# Side-chain edits to a minibinder against an Arcicella nuclease A inhibitor-like protein

The target is a nuclease A inhibitor-like protein from Arcicella, or possibly one domain of it. The site centers on a short helix with exposed hydrophobic side chains and the loops on either side.

Target sequence: MLETSTDQNEVNTLKEQILPLIDDLRYPSESDEAVEYFEMEYTTAESISVQDFKLFNGIEPDKEVEAIAIEDFFEPLTRIEDWFGEEEKKYADNALKLQTLLTEKLTDIQVLKIGAVEIDVFLFGIYEENKWIGVKTILIET

Starting binder, 77 residues: SPYLKKLGVTDEHLEMLVEIVVDKVFRGLLGFDFEEVLAQVGLSGFTDEEMEAIFEEVHLMYVPANREMQRKRALNQ

Computed backbone of the complex, before any changes:
């Protein structure tokens, strides 16, 4: 048992794996906003409905919602441009690692854009029986 | 809401419904059956459209209660 505990000390939680990949990550829009860690602790065997998601997160029921593909969420973050220096390439590489990690560890991934003008974006999926994990950010689109 | 009153949904019903929903969310009970919640306050026999309208009003009233609950959790943890 003690050797098992020692070996597991080097196994990071999913949160501990996500945080370094998003530390300096900004989601591009009219104002580049931070990508932040997101989790919900609720019991479900199935994907959460938009209505229930709004309820649990204190979001007004009449807020506009658009579901997008995970690939569409990550495309602006993983894009490489000819003018990129080492820092921009590092951020794009971290975003690609994040996409791979979340796709590997989560099931039933959803990406929801909520609101207008100042749009909250949530990417999340089921990690464990009672734990949903992902990231969130803000888009400014006037 | 005149529409909800026409359905027989009183302000007292709405207050009780919000209280039940706050308690369920505080306990982390995702995906609860709203028809069962309605039954707890003696309400039944609604169409899907009618239940959606009641739930929307409860949800609107719930939003400030959720924010207060989250504020309390942050202070106590």
């Amino acid at each position: 048992m003690l050797e098992t505990s020692t070996d597991q000390n080097e196994v990071n939680t999913l949160k501990e794996q996500i945080l370094p990949l998003i530390d300096d990550l900004r989601y591009p829009s009219e104002s580049d906003e931070a990508v932040e860690y997101f989790e919900m602790e609720y019991t479900t065997a199935e994907s959460i409905s938009v209505q229930d998601f709004k309820l649990f997160n204190g979001i007004e029921p009449d807020k506009e919602v658009e579901a997008i593909a995970i690939e569409d969420f990550f495309e602006p973050l993983t894009r490489i441009e000819d003018w990129f220096g080492e820092e921009e390439k590092k951020y794009a590489d971290n975003a690609l690692k994040l996409q791979t990690l979340l796709t590997e560890k989560l099931t039933d991934i959803q990406v929801l854009k909520i609101g207008a003008v100042e749009i909250d974006v949530f990417l999340f999926g089921i990690y464990e029986e009672n734990k949903w994990i992902g990231v969130k950010t803000i888009l400014i689109e006037t | 809401s005149p529409y909800l009153k026409k359905l027989g949904v009183t302000d007292e019903h709405l207050e009780m419904l919000v209280e039940i929903v706050v308690d369920k969310v505080f306990r982390g009970l995702l995906g609860f059956d709203f028809e069962e919640v309605l039954a707890q306050v003696g309400l039944s026999g609604f169409t899907d459209e009618e239940m959606e309208a009641i739930f929307e009003e409860v949800h609107l009233m719930y939003v400030p209660a959720n924010r207060e609950m989250q504020r309390k959790r942050a202070l106590n943890q």

The binder's second and fourth helices, with the loop after helix 2, surround target L55 and F56. Helix 4 also runs along the target loop from G58 to P61. Every effect here comes from comparing predicted interfaces, so structures and outcomes alike are computed, not measured. Each variant is made from and compared with the template, the best design so far.

## R67T

R67T ranks about the same as the template. On binder helix 4, R67 forms a salt bridge with target E60, while threonine makes no consistent contact. That charge pair seems dispensable.

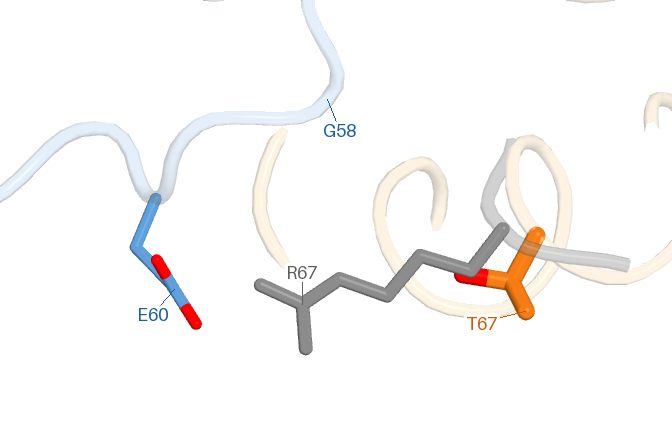
R67T beside target G58 and E60, with the old side chain gray, the new one orange and target residues blue. Throughout, dashed lines are the polar contacts of just the one model drawn; a bond that most other predictions lack is treated as absent in the text.

## H59M

H59M ranks far worse. From helix 4, H59 sits against target K54, L55 and P61 and hydrogen-bonds to the backbone of target I59. Methionine cannot reproduce that ring's hydrogen bonding, which may explain why the variant has no reliable placement.

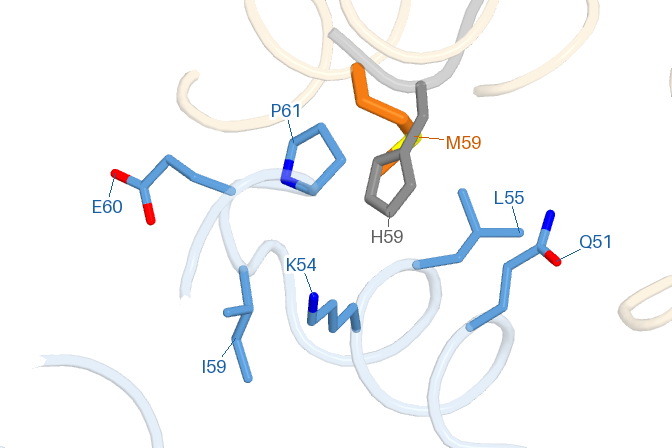
H59M among target K54, L55, I59 and P61.

## V21A

With V21A, the design ranks worse. The valine, on helix 2, rests against target L55, and with alanine the docking becomes uncertain. The smaller side chain probably covers the leucine less well.

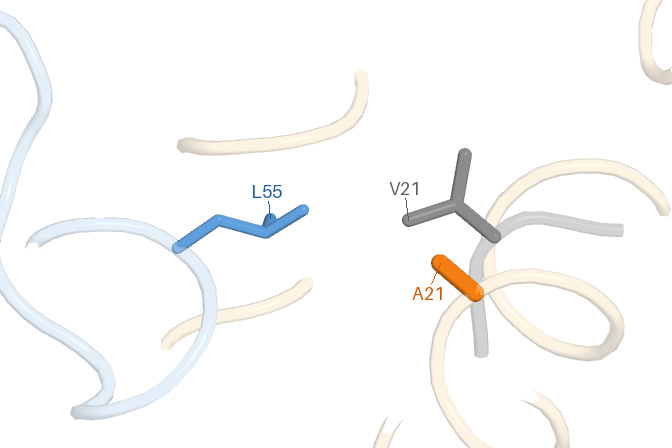
V21A next to target L55.

## Y62R

Y62R ranks worse than the template. The helix 4 tyrosine lies against target L55 and hydrogen-bonds to its backbone. Arginine leaves the complex poorly defined, perhaps because a charge is awkward beside the leucine.

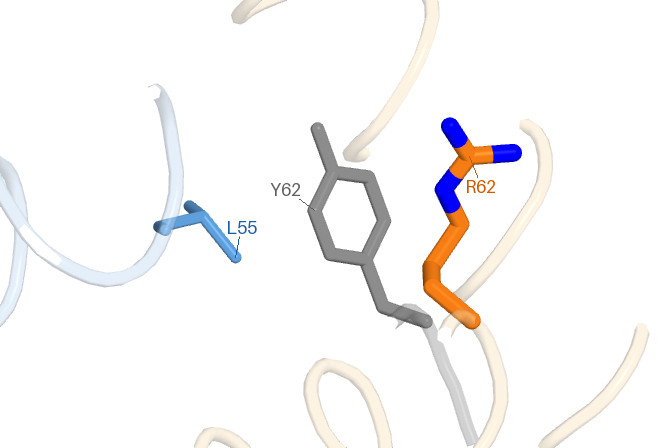
Y62R laid onto the earlier design's pose, with target L55.

## R67E

R67E leaves the ranking essentially unchanged. The salt bridge to target E60 disappears, and glutamate finds no lasting partner. Tolerance of a charge reversal suggests that this side chain can turn toward solvent.

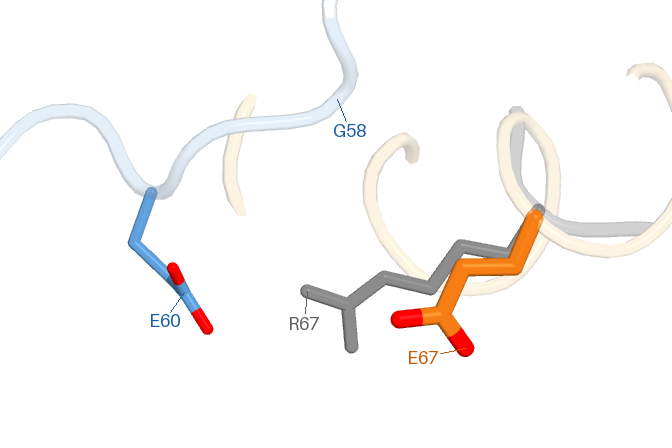
R67E near target G58 and E60.

## R67K

R67K ranks level with the template. Lysine keeps the positive charge but only grazes target G58 and E60, where arginine forms a salt bridge. It shows no clear advantage over threonine or glutamate.

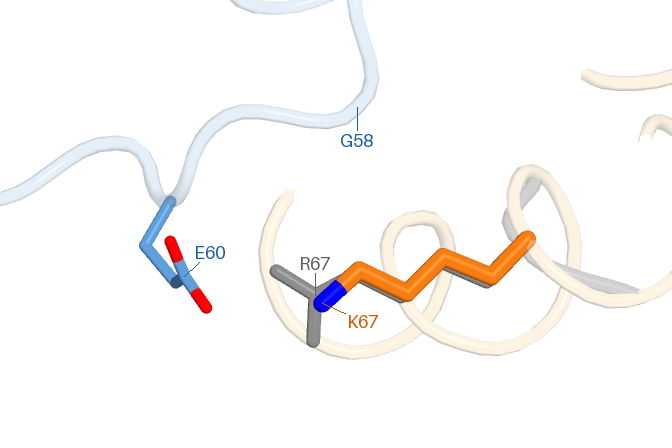
R67K alongside target G58 and E60.

## L29M

L29M makes little difference to the ranking. In the binder loop, leucine brushes target Y42 and methionine brushes target T43. Both are peripheral, which fits a neutral exchange.

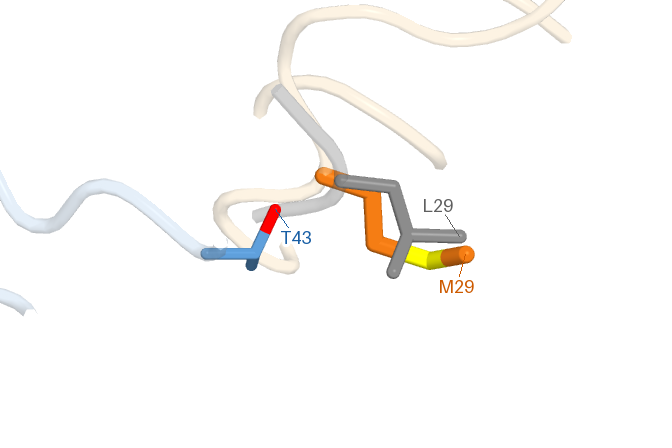
L29M with target T43.

## L30Y

The L30Y variant ranks worse. This loop leucine nestles among target Y42, T44 and F56, whereas tyrosine gives no dependable arrangement. Its larger, rigid ring may fit that space poorly.

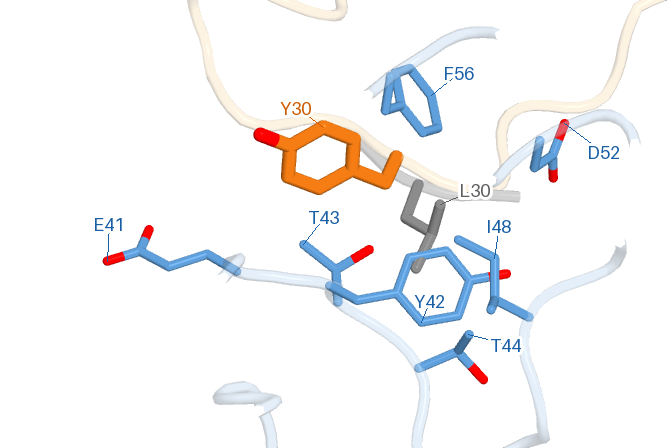
L30Y amid target Y42, T44, D52 and F56.

## V25R

V25R ranks far worse. On helix 2, V25 meets both target L55 and F56. With arginine the binder has no settled position, plausibly because a long, charged side chain cannot be accommodated in this hydrophobic contact.

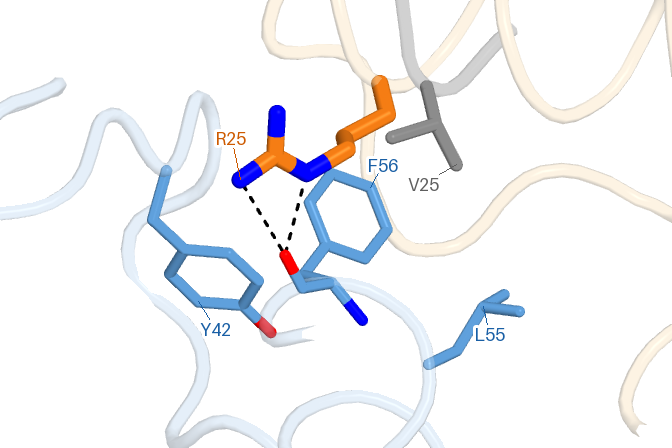
V25R facing target Y42, L55 and F56.

## L30R

L30R ranks worse. Leucine's contacts with target Y42, T44 and F56 give way to an uncertain complex. Together with L30Y, this suggests a preference for a moderately sized aliphatic side chain.

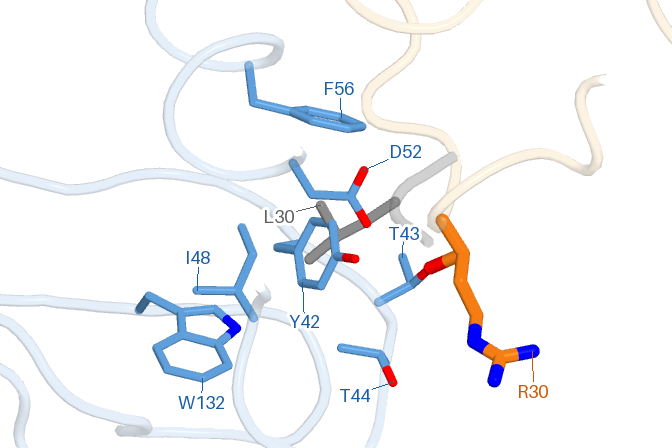
L30R with target Y42, T44, D52 and F56.

## V63P

With V63P, the design ranks far worse. Valine lies against target G58 and E60, and the proline variant cannot be placed reliably. Proline lacks the amide hydrogen a helix needs, so it probably distorts helix 4 within the interface.

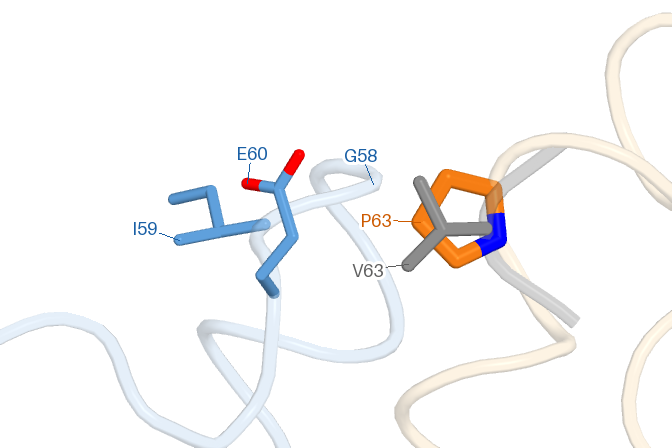
V63P laid onto the earlier design's pose, by target G58, I59 and E60.

## H59I

H59I ranks far worse and yields no trustworthy docking. Like methionine, isoleucine offers neither a flat ring for target K54, L55 and P61 nor a hydrogen bond to target I59. Hydrophobic bulk alone appears insufficient here.

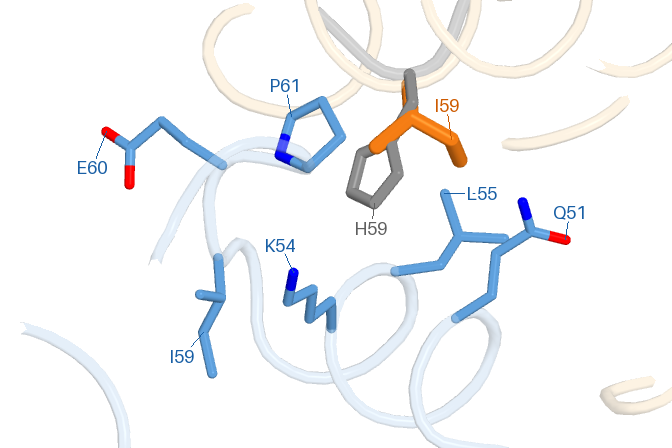
H59I laid onto the earlier design's pose, among target K54, L55, I59 and P61.

## R67N

R67N ranks worse, and the binder's placement becomes unclear. Losing the salt bridge to target E60 is an unlikely cause, since threonine, glutamate and lysine lose it without penalty. The contacts do not explain this result.

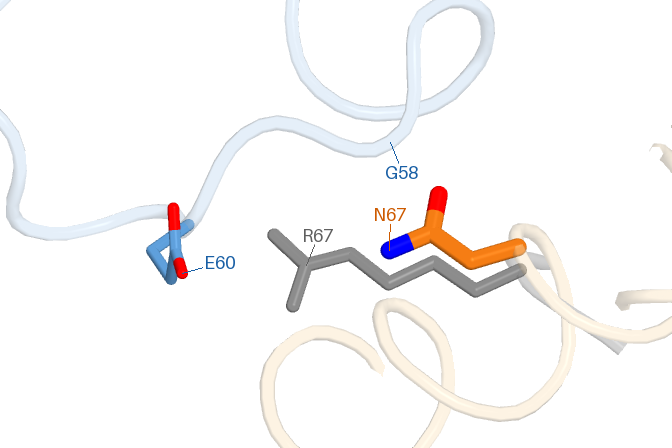
R67N close to target G58 and E60.

## Q70Y

The Q70Y variant ranks worse. Toward the end of helix 4, glutamine only skims target F56. An aromatic partner might seem suitable, but tyrosine leaves the docking in doubt, possibly for lack of room.

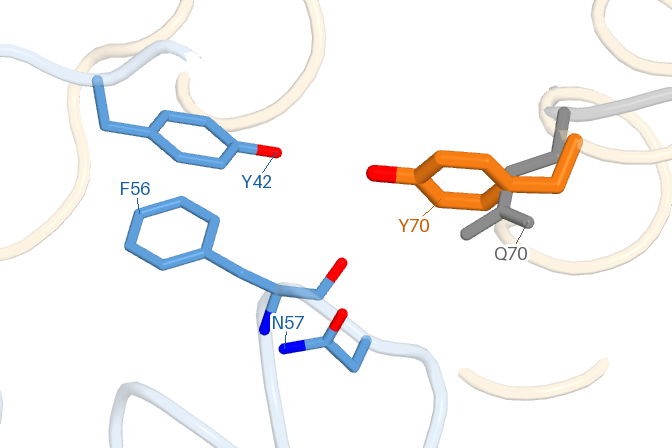
Q70Y laid onto the earlier design's pose, near target Y42, F56 and N57.

## G31P

G31P ranks far better and becomes the template. In the binder loop, glycine makes glancing contact with target D52, and proline adds only a light touch on target Y42. That hardly explains so large a gain. Proline restricts backbone motion, so it may hold the neighboring binder residues L30 and F32 in a useful conformation.

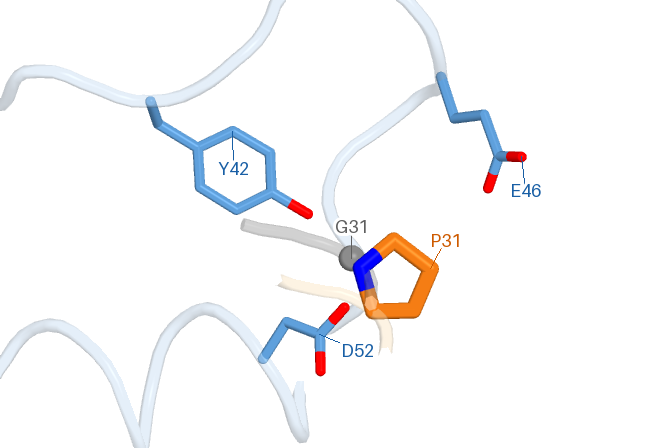
G31P with target Y42, E46 and D52.

## V25Y

V25Y ranks far worse than the new template, in which valine sits against target F56. Tyrosine gives no well-defined complex. Since both an aromatic and a charged replacement fare badly, excess size is a likely shared cause.

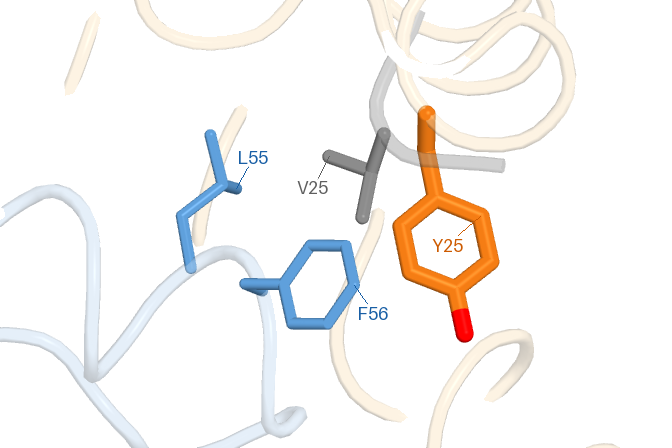
V25Y opposite target L55 and F56.

## N66H

N66H ranks better and is carried forward with G31P. In the template, this helix 4 asparagine contacts target G58 and hydrogen-bonds to the backbone of target L55, F56 and G58. Histidine instead lies against target N57 and G58. Its ring may cover the end of the target helix well enough to offset the lost bonds.

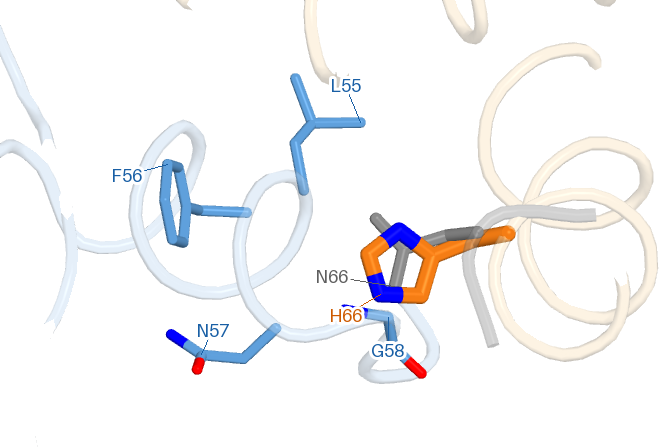
N66H beside target L55, F56, N57 and G58.

## Y62S

Y62S ranks better and joins the template. Serine gives up tyrosine's packing and backbone hydrogen bond with target L55, scarcely reaching it. Binder V21 and H66 now press against that leucine, and H66 takes over the backbone bond. Meanwhile, H66 loses its packing with target N57 and G58, as does binder L30 with target Y42.

A small residue at binder position 62 may let its neighbors close around the leucine, which the long arginine of Y62R would not allow. That variant has a different template, however, so the comparison is imperfect.

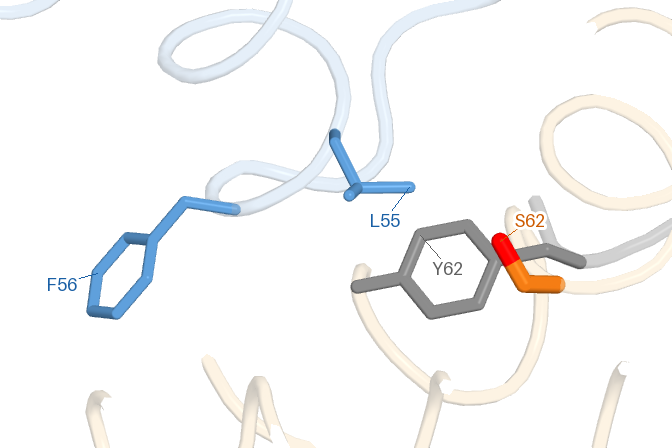
Y62S next to target L55 and F56.

## E56H

E56H ranks about even with the template and is not kept. On helix 4, histidine preserves glutamate's contact with target P61 and adds packing and a hydrogen bond to target D62. Extra contacts at the rim do not necessarily improve a design.

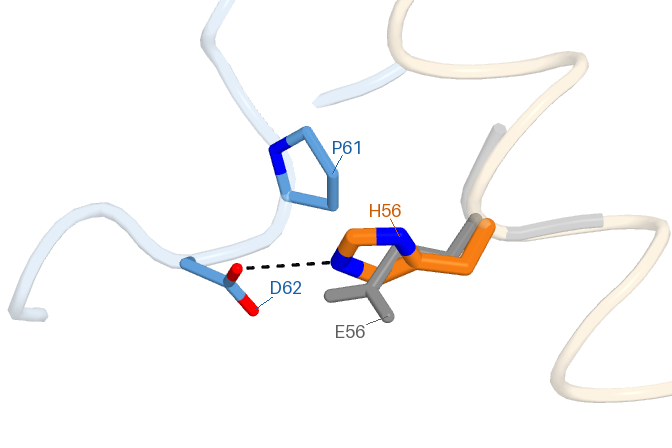
E56H by target P61 and D62.

## The best design and what the target wants

The best design carries G31P/Y62S/N66H. It ranks far better than the start, and its interface is predicted with confidence.

Final sequence: SPYLKKLGVTDEHLEMLVEIVVDKVFRGLLPFDFEEVLAQVGLSGFTDEEMEAIFEEVHLMSVPAHREMQRKRALNQ

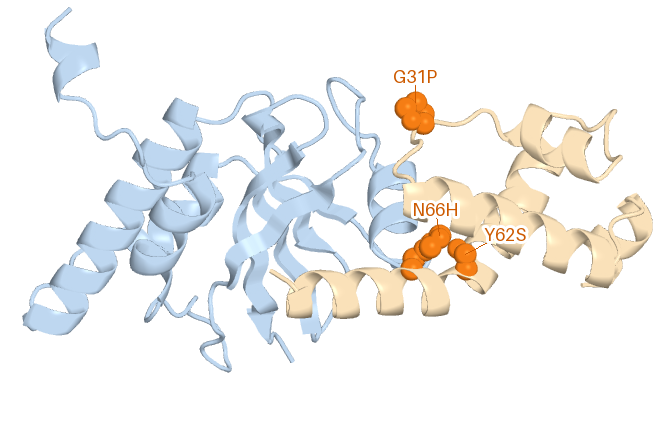
The whole final complex, with the target pale blue, the binder pale orange and side chains that differ from the start as orange spheres.

The predictions favor a close hydrophobic fit around target L55 and F56, supplied by binder V21, V25, L30, F32 and F55. Valine suits positions 21 and 25 and leucine suits 30, while the phenylalanines are untested. They also favor histidines at binder positions 59 and 66, which combine packing with hydrogen bonds to the target backbone, along with proline at 31 and, in this setting, a small serine at 62.

Binder positions 29, 56 and 67 are more forgiving, although asparagine at 67 is disfavored. Glutamine is preferred to tyrosine at 70, and in the final design it hydrogen-bonds to the backbone of target F56. The predictions argue against shrinking binder V21, putting tyrosine or arginine at 30, or putting arginine at 62. They argue most strongly against bulky residues at 25, purely hydrophobic replacements at 59, and proline within helix 4 at 63.